Client: The target is a DUF3990 domain-containing protein from Burkholderia.

Target sequence: MIQLWHGGNRWEGHPEIRPSKQGRYECGPGIYLTTHYDTARKYAKGGKVVTRVTLADDIRWIHRQKAPVQSLRDYVSSTSRFPRRADILADIDRAVERRSVNDAVTELAVETLLNLAINRECLAGQQGVLFARWLVEQGVDAMLHRAYGQEQWVVVFNPDIIRRFEVVPASAVNGDWDFPEIKLQDSA

Starting binder: PAKNPAEYLRALKRLRKKALDYFLYGDESEETRREIRELVEIVYGDYGITYEQYMAYQERVYLG

The predicted pose of the binder on its target:
Amino acid sequence: MIQLWHGGNRWEGHPEIRPSKQGRYECGPGIYLTTHYDTARKYAKGGKVVTRVTLADDIRWIHRQKAPVQSLRDYVSSTSRFPRRADILADIDRAVERRSVNDAVTELAVETLLNLAINRECLAGQQGVLFARWLVEQGVDAMLHRAYGQEQWVVVFNPDIIRRFEVVPASAVNGDWDFPEIKLQDSA
Amino acid sequence: PAKNPAEYLRALKRLRKKALDYFLYGDESEETRREIRELVEIVYGDYGITYEQYMAYQERVYLG
Repeated sequence: MIQLWHGGNRWEGHPEIRPSKQGRYECGPGIYLTTHYDTARKYAKGGKVVTRVTLADDIRWIHRQKAPVQSLRDYVSSTSRFPRRADILADIDRAVERRSVNDAVTELAVETLLNLAINRECLAGQQGVLFARWLVEQGVDAMLHRAYGQEQWVVVFNPDIIRRFEVVPASAVNGDWDFPEIKLQDSA
Repeated sequence: PAKNPAEYLRALKRLRKKALDYFLYGDESEETRREIRELVEIVYGDYGITYEQYMAYQERVYLG
């Protein structure tokens, strides 16, 4: 069972994916959780609380998840006001073209589109909310990210994997409260 | 490895871009490979992830 810290504003009910005001997502759109108490505490200085979050046991990680090429194209083509639509569609076509010529390419990694969208800054505001919803539709709940200094982040795309949370005063926790390193199963 | 969070973030952004240059846009030059190797050390050196491991993962992302 994975436990992580969330900093920032107090959660008054089950959290939802909200539009980012910054427009930049180094690891994608979603709810950002960290192994490191001090990181969560730093974000909580103005918010005055940290939140201990317990995640579901059977998380569908983005790692190696694939989706039909047409699903990627359909999302980009049909999403209202998607930024740089033509550029992203061309990038998808290029990814298909660079695969082996011996087999028809029917699927691409979902992470391919995430990386393209982050790189071209497509996920500001409501676009991030829509993209996280699309990731969940593709069977992806979260992404594990290796951050600075052995810290790990989990970006939650599907709030339903948050089983429970406990809001505590940021000043209430002492000592070393970092959670252990998360290791993904690499059986496939 | 990165010396601070700001260097880490700058390197992460550049590494993502250079991986796209390599795997998607076809810039497989020695200069691009060298730069990716340097950036992997900054971003993932503390995790013990090698250039070869990074490149294998990115290949599966972009090329299957």

Consultant: Every structure and outcome here reflects a computed view of the interface, and none is a laboratory measurement.

Client: The first design puts aspartate in place of the binder's Ala2 and arginine in place of Tyr47. Ala2 rests on target Tyr148, while Tyr47 lies against Arg146 and Gln150 and hydrogen-bonds to the target backbone.

Consultant: It is predicted to bind more weakly, so the start remains the current lead. Asp2 leaves Tyr148, and Arg47 sits beside target Arg146. Charge repulsion may contribute, though neither mutation is isolated.

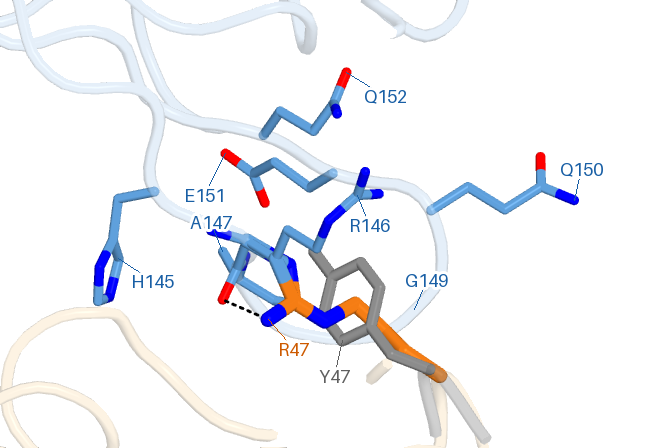
Arginine in place of Tyr47 near target Arg146, with the old side chain gray, the new one orange and target residues blue. Throughout, dashed lines are the polar contacts of just the one model drawn; a bond that most other predictions lack is treated as absent in the text.

Client: What about lysine in place of Phe23, whose backbone hydrogen-bonds to target Arg98?

Consultant: That is predicted to impair binding greatly. The backbone bond survives, but binder Tyr25 and Tyr62 lose hydrogen bonds. The ring may support the binder's shape, or lysine may sit poorly near a positive arginine.

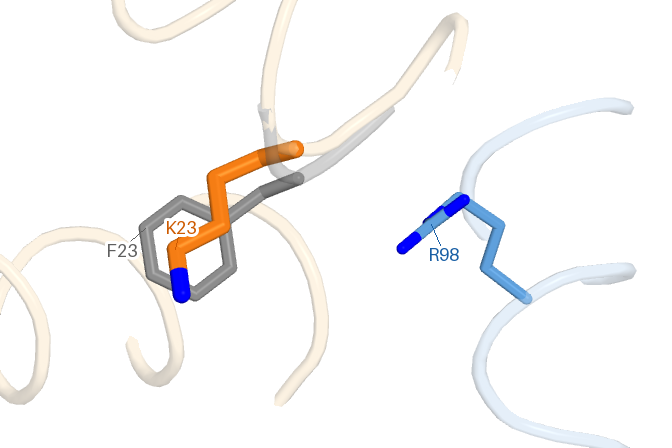
Lysine in place of Phe23, beside target Arg98.

Client: And glutamate in place of Lys13, with aspartate in place of Glu28? Lys13 touches target Glu26 near the positive Arg24, and Glu28 forms a salt bridge with target Arg98.

Consultant: This design is predicted to bind more tightly and becomes the current lead. Glu13 only grazes Arg24, Asp28 has no lasting contact, and binder Lys17 gains a hydrogen bond to target Asn119. The benefit may be indirect, and neither mutation can take sole credit.

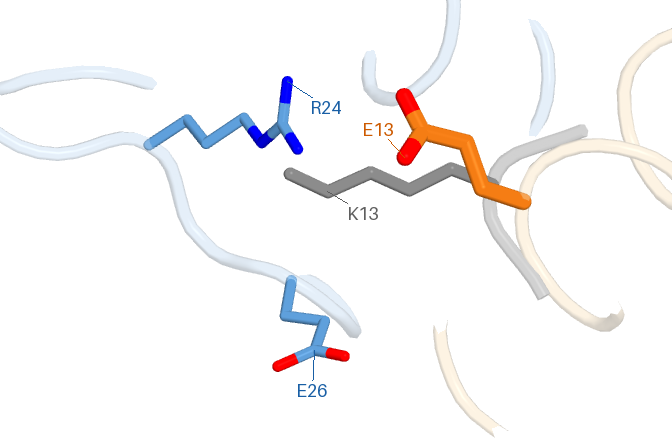
Glutamate in place of Lys13, near target Arg24 and Glu26.

Client: Next is phenylalanine in place of Pro5, which touches target Tyr148, and glutamate in place of Asp46, whose backbone bonds to target Gln150.

Consultant: Together they are predicted to impair binding severely. Phe5 reaches target Tyr148 and Trp153, and Glu46 bonds to the backbone of Gly149 instead. Proline's rigidity at the start of the helix may matter more than added contact.

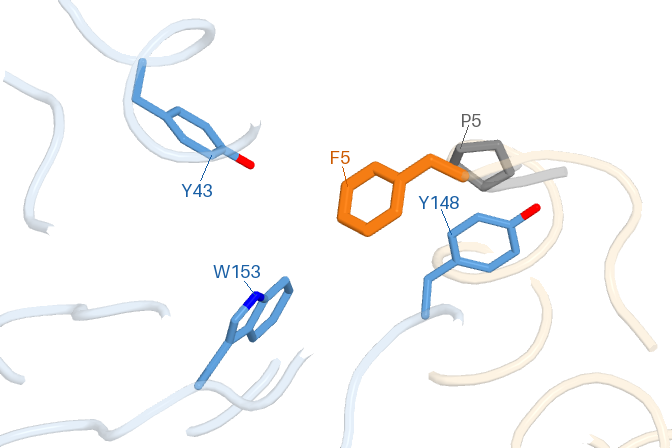
Phenylalanine in place of Pro5, near target Tyr148 and Trp153.

Client: What does threonine in place of Asp46 do alone, at that same Gln150 contact?

Consultant: Predicted binding is essentially unchanged, and the current lead stays. The bond to target Gln150 persists, probably because it uses the binder's backbone.

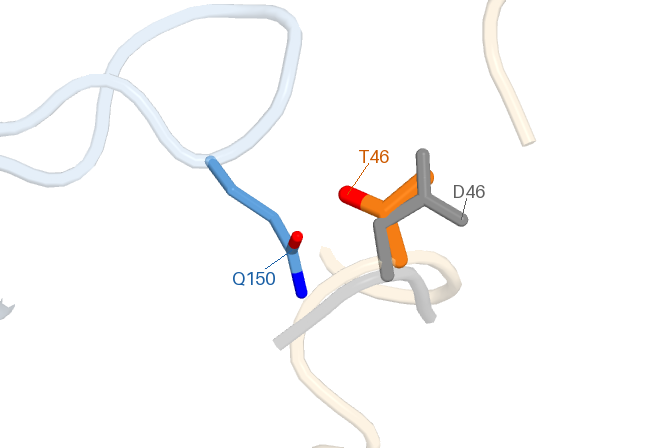
Threonine in place of Asp46, beside target Gln150.

Client: Consider arginine in place of Tyr8 and lysine in place of Tyr57. Tyr8 bonds to the backbone of target Arg146 and lies against Ala147 and Tyr148. Tyr57 bonds to target Glu111 and touches His63 and Ala188.

Consultant: The design is predicted to bind far more weakly. Arg8 and Lys57 form salt bridges with target Glu26 and Glu111 respectively, but the binder shifts and its N-terminus leaves Tyr148. The charge pairs apparently cannot replace the aromatic packing.

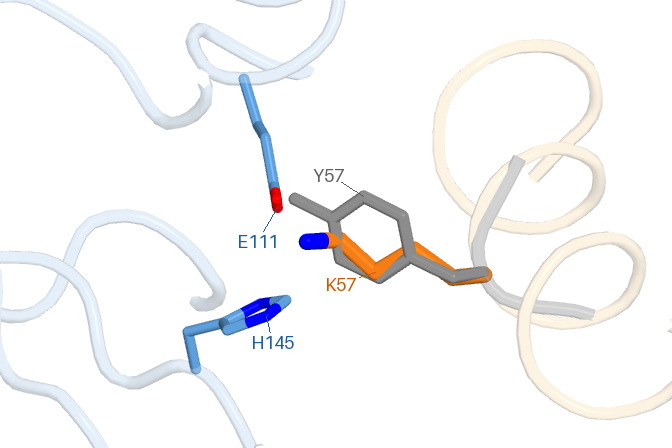
Lysine in place of Tyr57 near target Glu111 and His145, with the old binder overlaid on the new pose.

Client: Suppose arginine in place of Tyr8 comes with leucine in place of Arg60, which bonds to the backbone of target Asp186?

Consultant: This too is predicted to impair binding greatly. Leu60 makes no stable contact, Arg8 pairs with target Glu26, and the binder again shifts off Tyr148. That repetition suggests Arg8 is responsible, without isolating it.

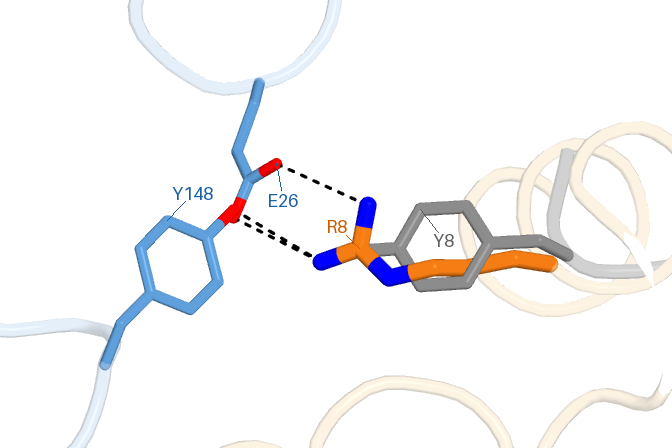
Arginine in place of Tyr8 near target Glu26 and Tyr148, with the old binder overlaid on the new pose.

Client: How about isoleucine in place of Leu24 and glutamine in place of Val61? Leu24 meets target Asp91, Arg94 and Ala95, and Val61 sits against target Glu111 and Thr112.

Consultant: With both, the binder is predicted to bind much more weakly. Ile24 loses Asp91, while Gln61 gives up valine's packing and bonds to the backbone of target Arg64. Either may fit the target's helices less snugly.

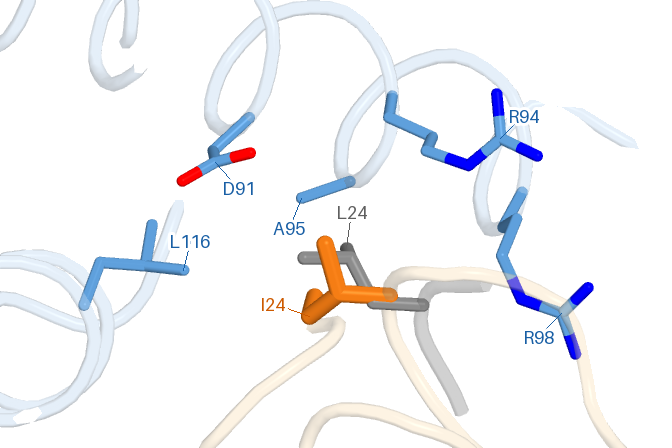
Isoleucine in place of Leu24, near target Asp91, Arg94 and Ala95.

Client: And valine in place of Leu9, with phenylalanine in place of Tyr54? Leu9 just brushes target Glu26, and Tyr54 has no regular partner on the target.

Consultant: The pair is predicted to impair binding. Both positions remain peripheral, though binder Leu24 loses target Asp91. The contacts offer no clear explanation.

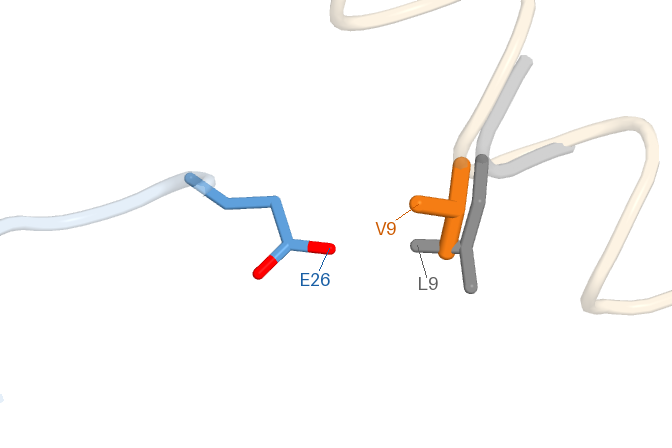
Valine in place of Leu9, near target Glu26.

Client: What happens with phenylalanine in place of Leu63, which touches target Arg99 and bonds to it through its own backbone?

Consultant: It is predicted to bind far more weakly. Phe63 keeps those contacts and adds target Arg98, while binder Lys17 loses its bond to Asn119. That hardly accounts for so large a drop.

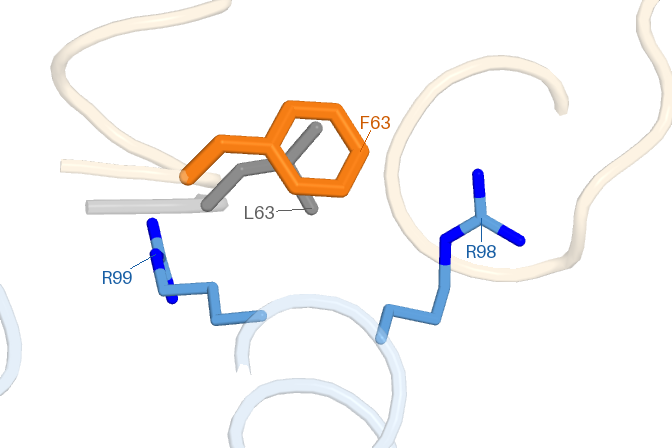
Phenylalanine in place of Leu63, beside target Arg98 and Arg99.

Client: Then alanine in place of Asn4, a loop residue that skims target Tyr148?

Consultant: This mutation is predicted to impair binding sharply. Ala4 still skims Tyr148, but binder Ile49 and Val61 lose packing elsewhere. Asparagine often caps the start of a helix, so its role may be structural.

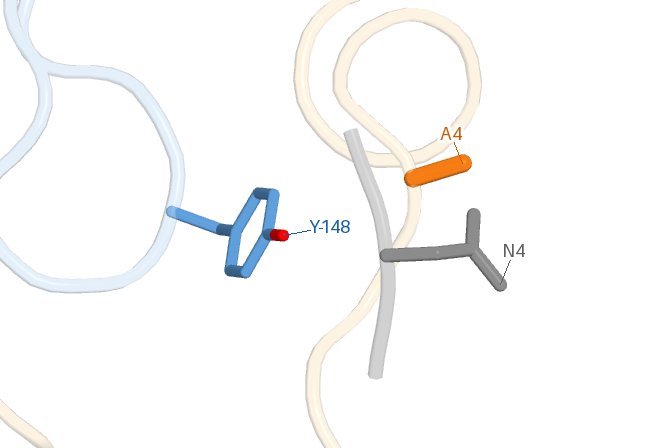
Alanine in place of Asn4 near target Tyr148, with the old binder overlaid on the new pose.

Client: Back at target Arg99, what about tryptophan in place of Leu63?

Consultant: It is predicted to bind about as tightly as the current lead, which keeps leucine. Trp63 rests on target Arg98 and Arg99 without the backbone bond. Bulk alone therefore seems not to explain the phenylalanine result.

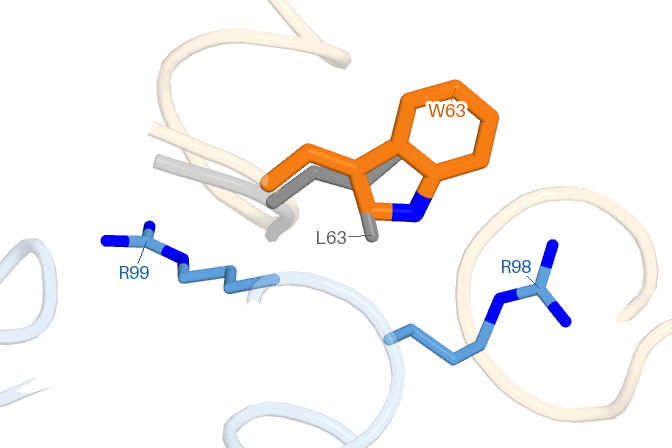
Tryptophan in place of Leu63, beside target Arg98 and Arg99.

Client: And histidine in place of Tyr8, on the target strand from Arg146 to Tyr148?

Consultant: Histidine is predicted to improve binding and joins the current lead. It keeps both the bond to the Arg146 backbone and the packing on Ala147 and Tyr148. The smaller ring may fit more comfortably, though the unchanged contacts cannot show why.

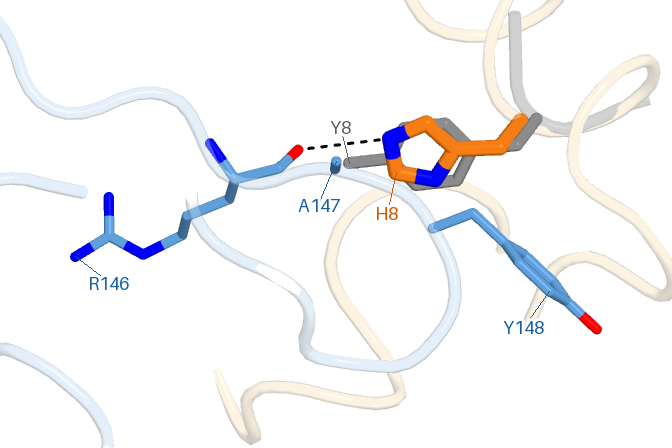
Histidine in place of Tyr8, against target Arg146, Ala147 and Tyr148.

Client: Another design has tryptophan in place of Tyr47, alanine in place of Tyr57 and asparagine in place of Arg60. The old residues sit by target Arg146, Glu111 and Arg64 respectively.

Consultant: It is predicted to bind more weakly. Trp47 spreads onto target Gln152 and Glu181, but Ala57 and Asn60 make no lasting contact. Losing Tyr57's packing and hydrogen bond may outweigh any gain.

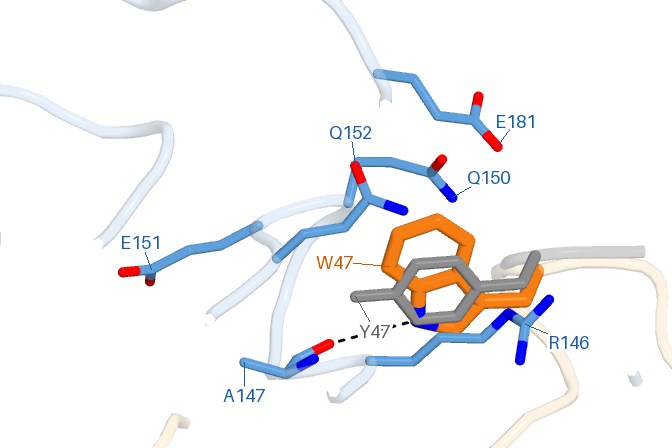
Tryptophan in place of Tyr47, near target Arg146, Gln152 and Glu181.

Client: What of phenylalanine in place of Tyr22, leucine in place of Phe23 and methionine in place of Tyr47? The first two adjoin target Arg98, and Tyr47 bonds to the backbone of target Ala147 and Glu151.

Consultant: These are predicted to impair binding greatly. The Arg98 contacts persist, but Met47 retains only packing on target Arg146. The lost hydrogen bonds or the missing Phe23 ring could be responsible.

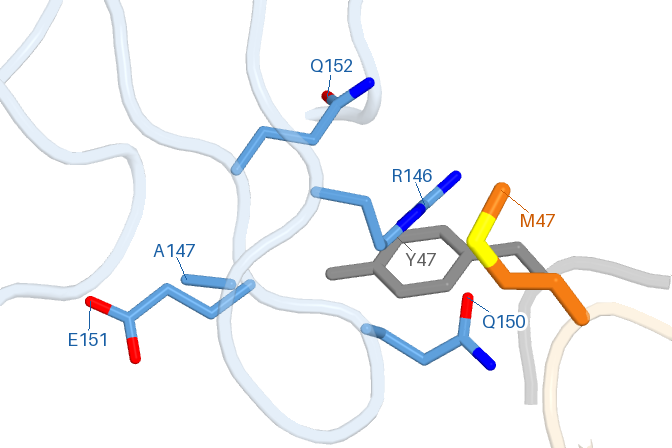
Methionine in place of Tyr47, near target Arg146, Ala147 and Glu151.

Client: Now take arginine in place of Glu13, isoleucine in place of Leu20 and histidine in place of Tyr47. Glu13 has no consistent contact, Leu20 touches target Asn119, and Tyr47 makes those backbone bonds.

Consultant: This design is predicted to bind more tightly, so all three enter the current lead. Arg13 forms a salt bridge with target Glu26, Ile20 meets Leu116 and Asn119, and His47 bonds to the backbone of Ala147 and Gly149. Any of these could help, and their shares are unknown.

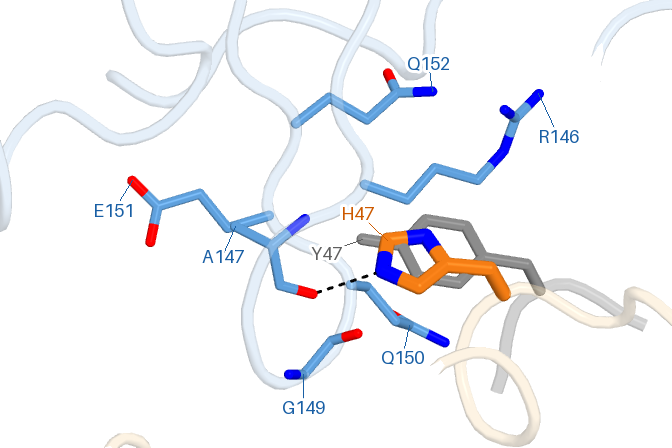
Histidine in place of Tyr47, near target Arg146, Ala147 and Gly149.

Client: And arginine in place of Tyr25, with glycine in place of Gln58? Tyr25 bonds to target Asp91 and leans on Arg94, while Gln58 grazes target Asn115.

Consultant: They are predicted to impair binding. Arg25 pairs with Asp91 but approaches the target's positive Arg120, and Gly58 has no steady partner. Repulsion, or a helix loosened by glycine, may explain it.

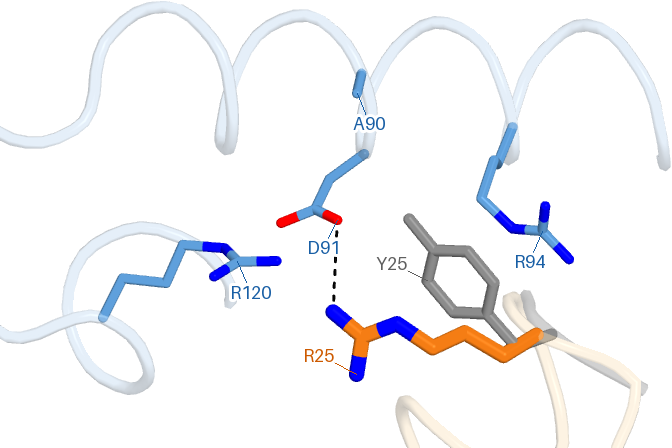
Arginine in place of Tyr25, near target Asp91, Arg94 and Arg120.

Client: Which design is best overall?

Consultant: The one carrying His8, Arg13, Ile20, Asp28 and His47. It is predicted to bind far more tightly than the start, with a confidently modelled interface.

Final binder: PAKNPAEHLRALRRLRKKAIDYFLYGDDSEETRREIRELVEIVYGDHGITYEQYMAYQERVYLG

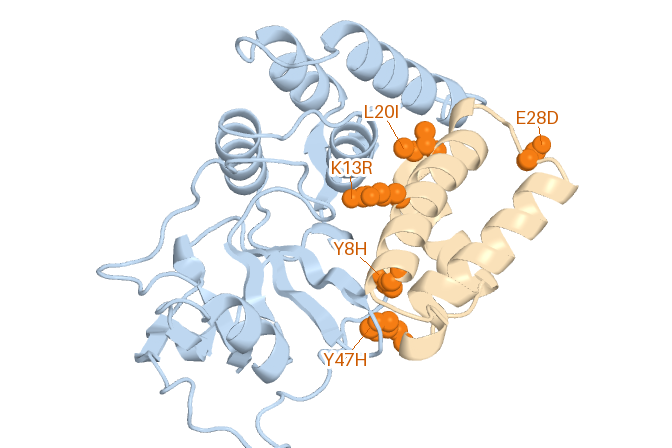
The final complex, with the target pale blue, the binder pale orange and side chains that differ from the start as orange spheres.

Client: So what does this target want from a binder?

Consultant: The predictions favor compact, hydrogen-bonding rings at binder positions 8 and 47, along the target backbone from Arg146 to Gly149. They also favor arginine at 13 facing target Glu26 and a branched hydrophobic residue at 20 against target Leu116, although only His8 shows its benefit in isolation.

They support keeping the binder's Asn4 and Phe23 and, less certainly, Pro5, the nonpolar Leu24 and Val61, and Tyr25 and Tyr57, which both pack and hydrogen-bond. Position 46 tolerates threonine, and 63 accepts leucine or tryptophan but not phenylalanine. Above all, they disfavor trading interface rings for lysine or arginine: every such design is predicted to bind more weakly, even when it gains a salt bridge.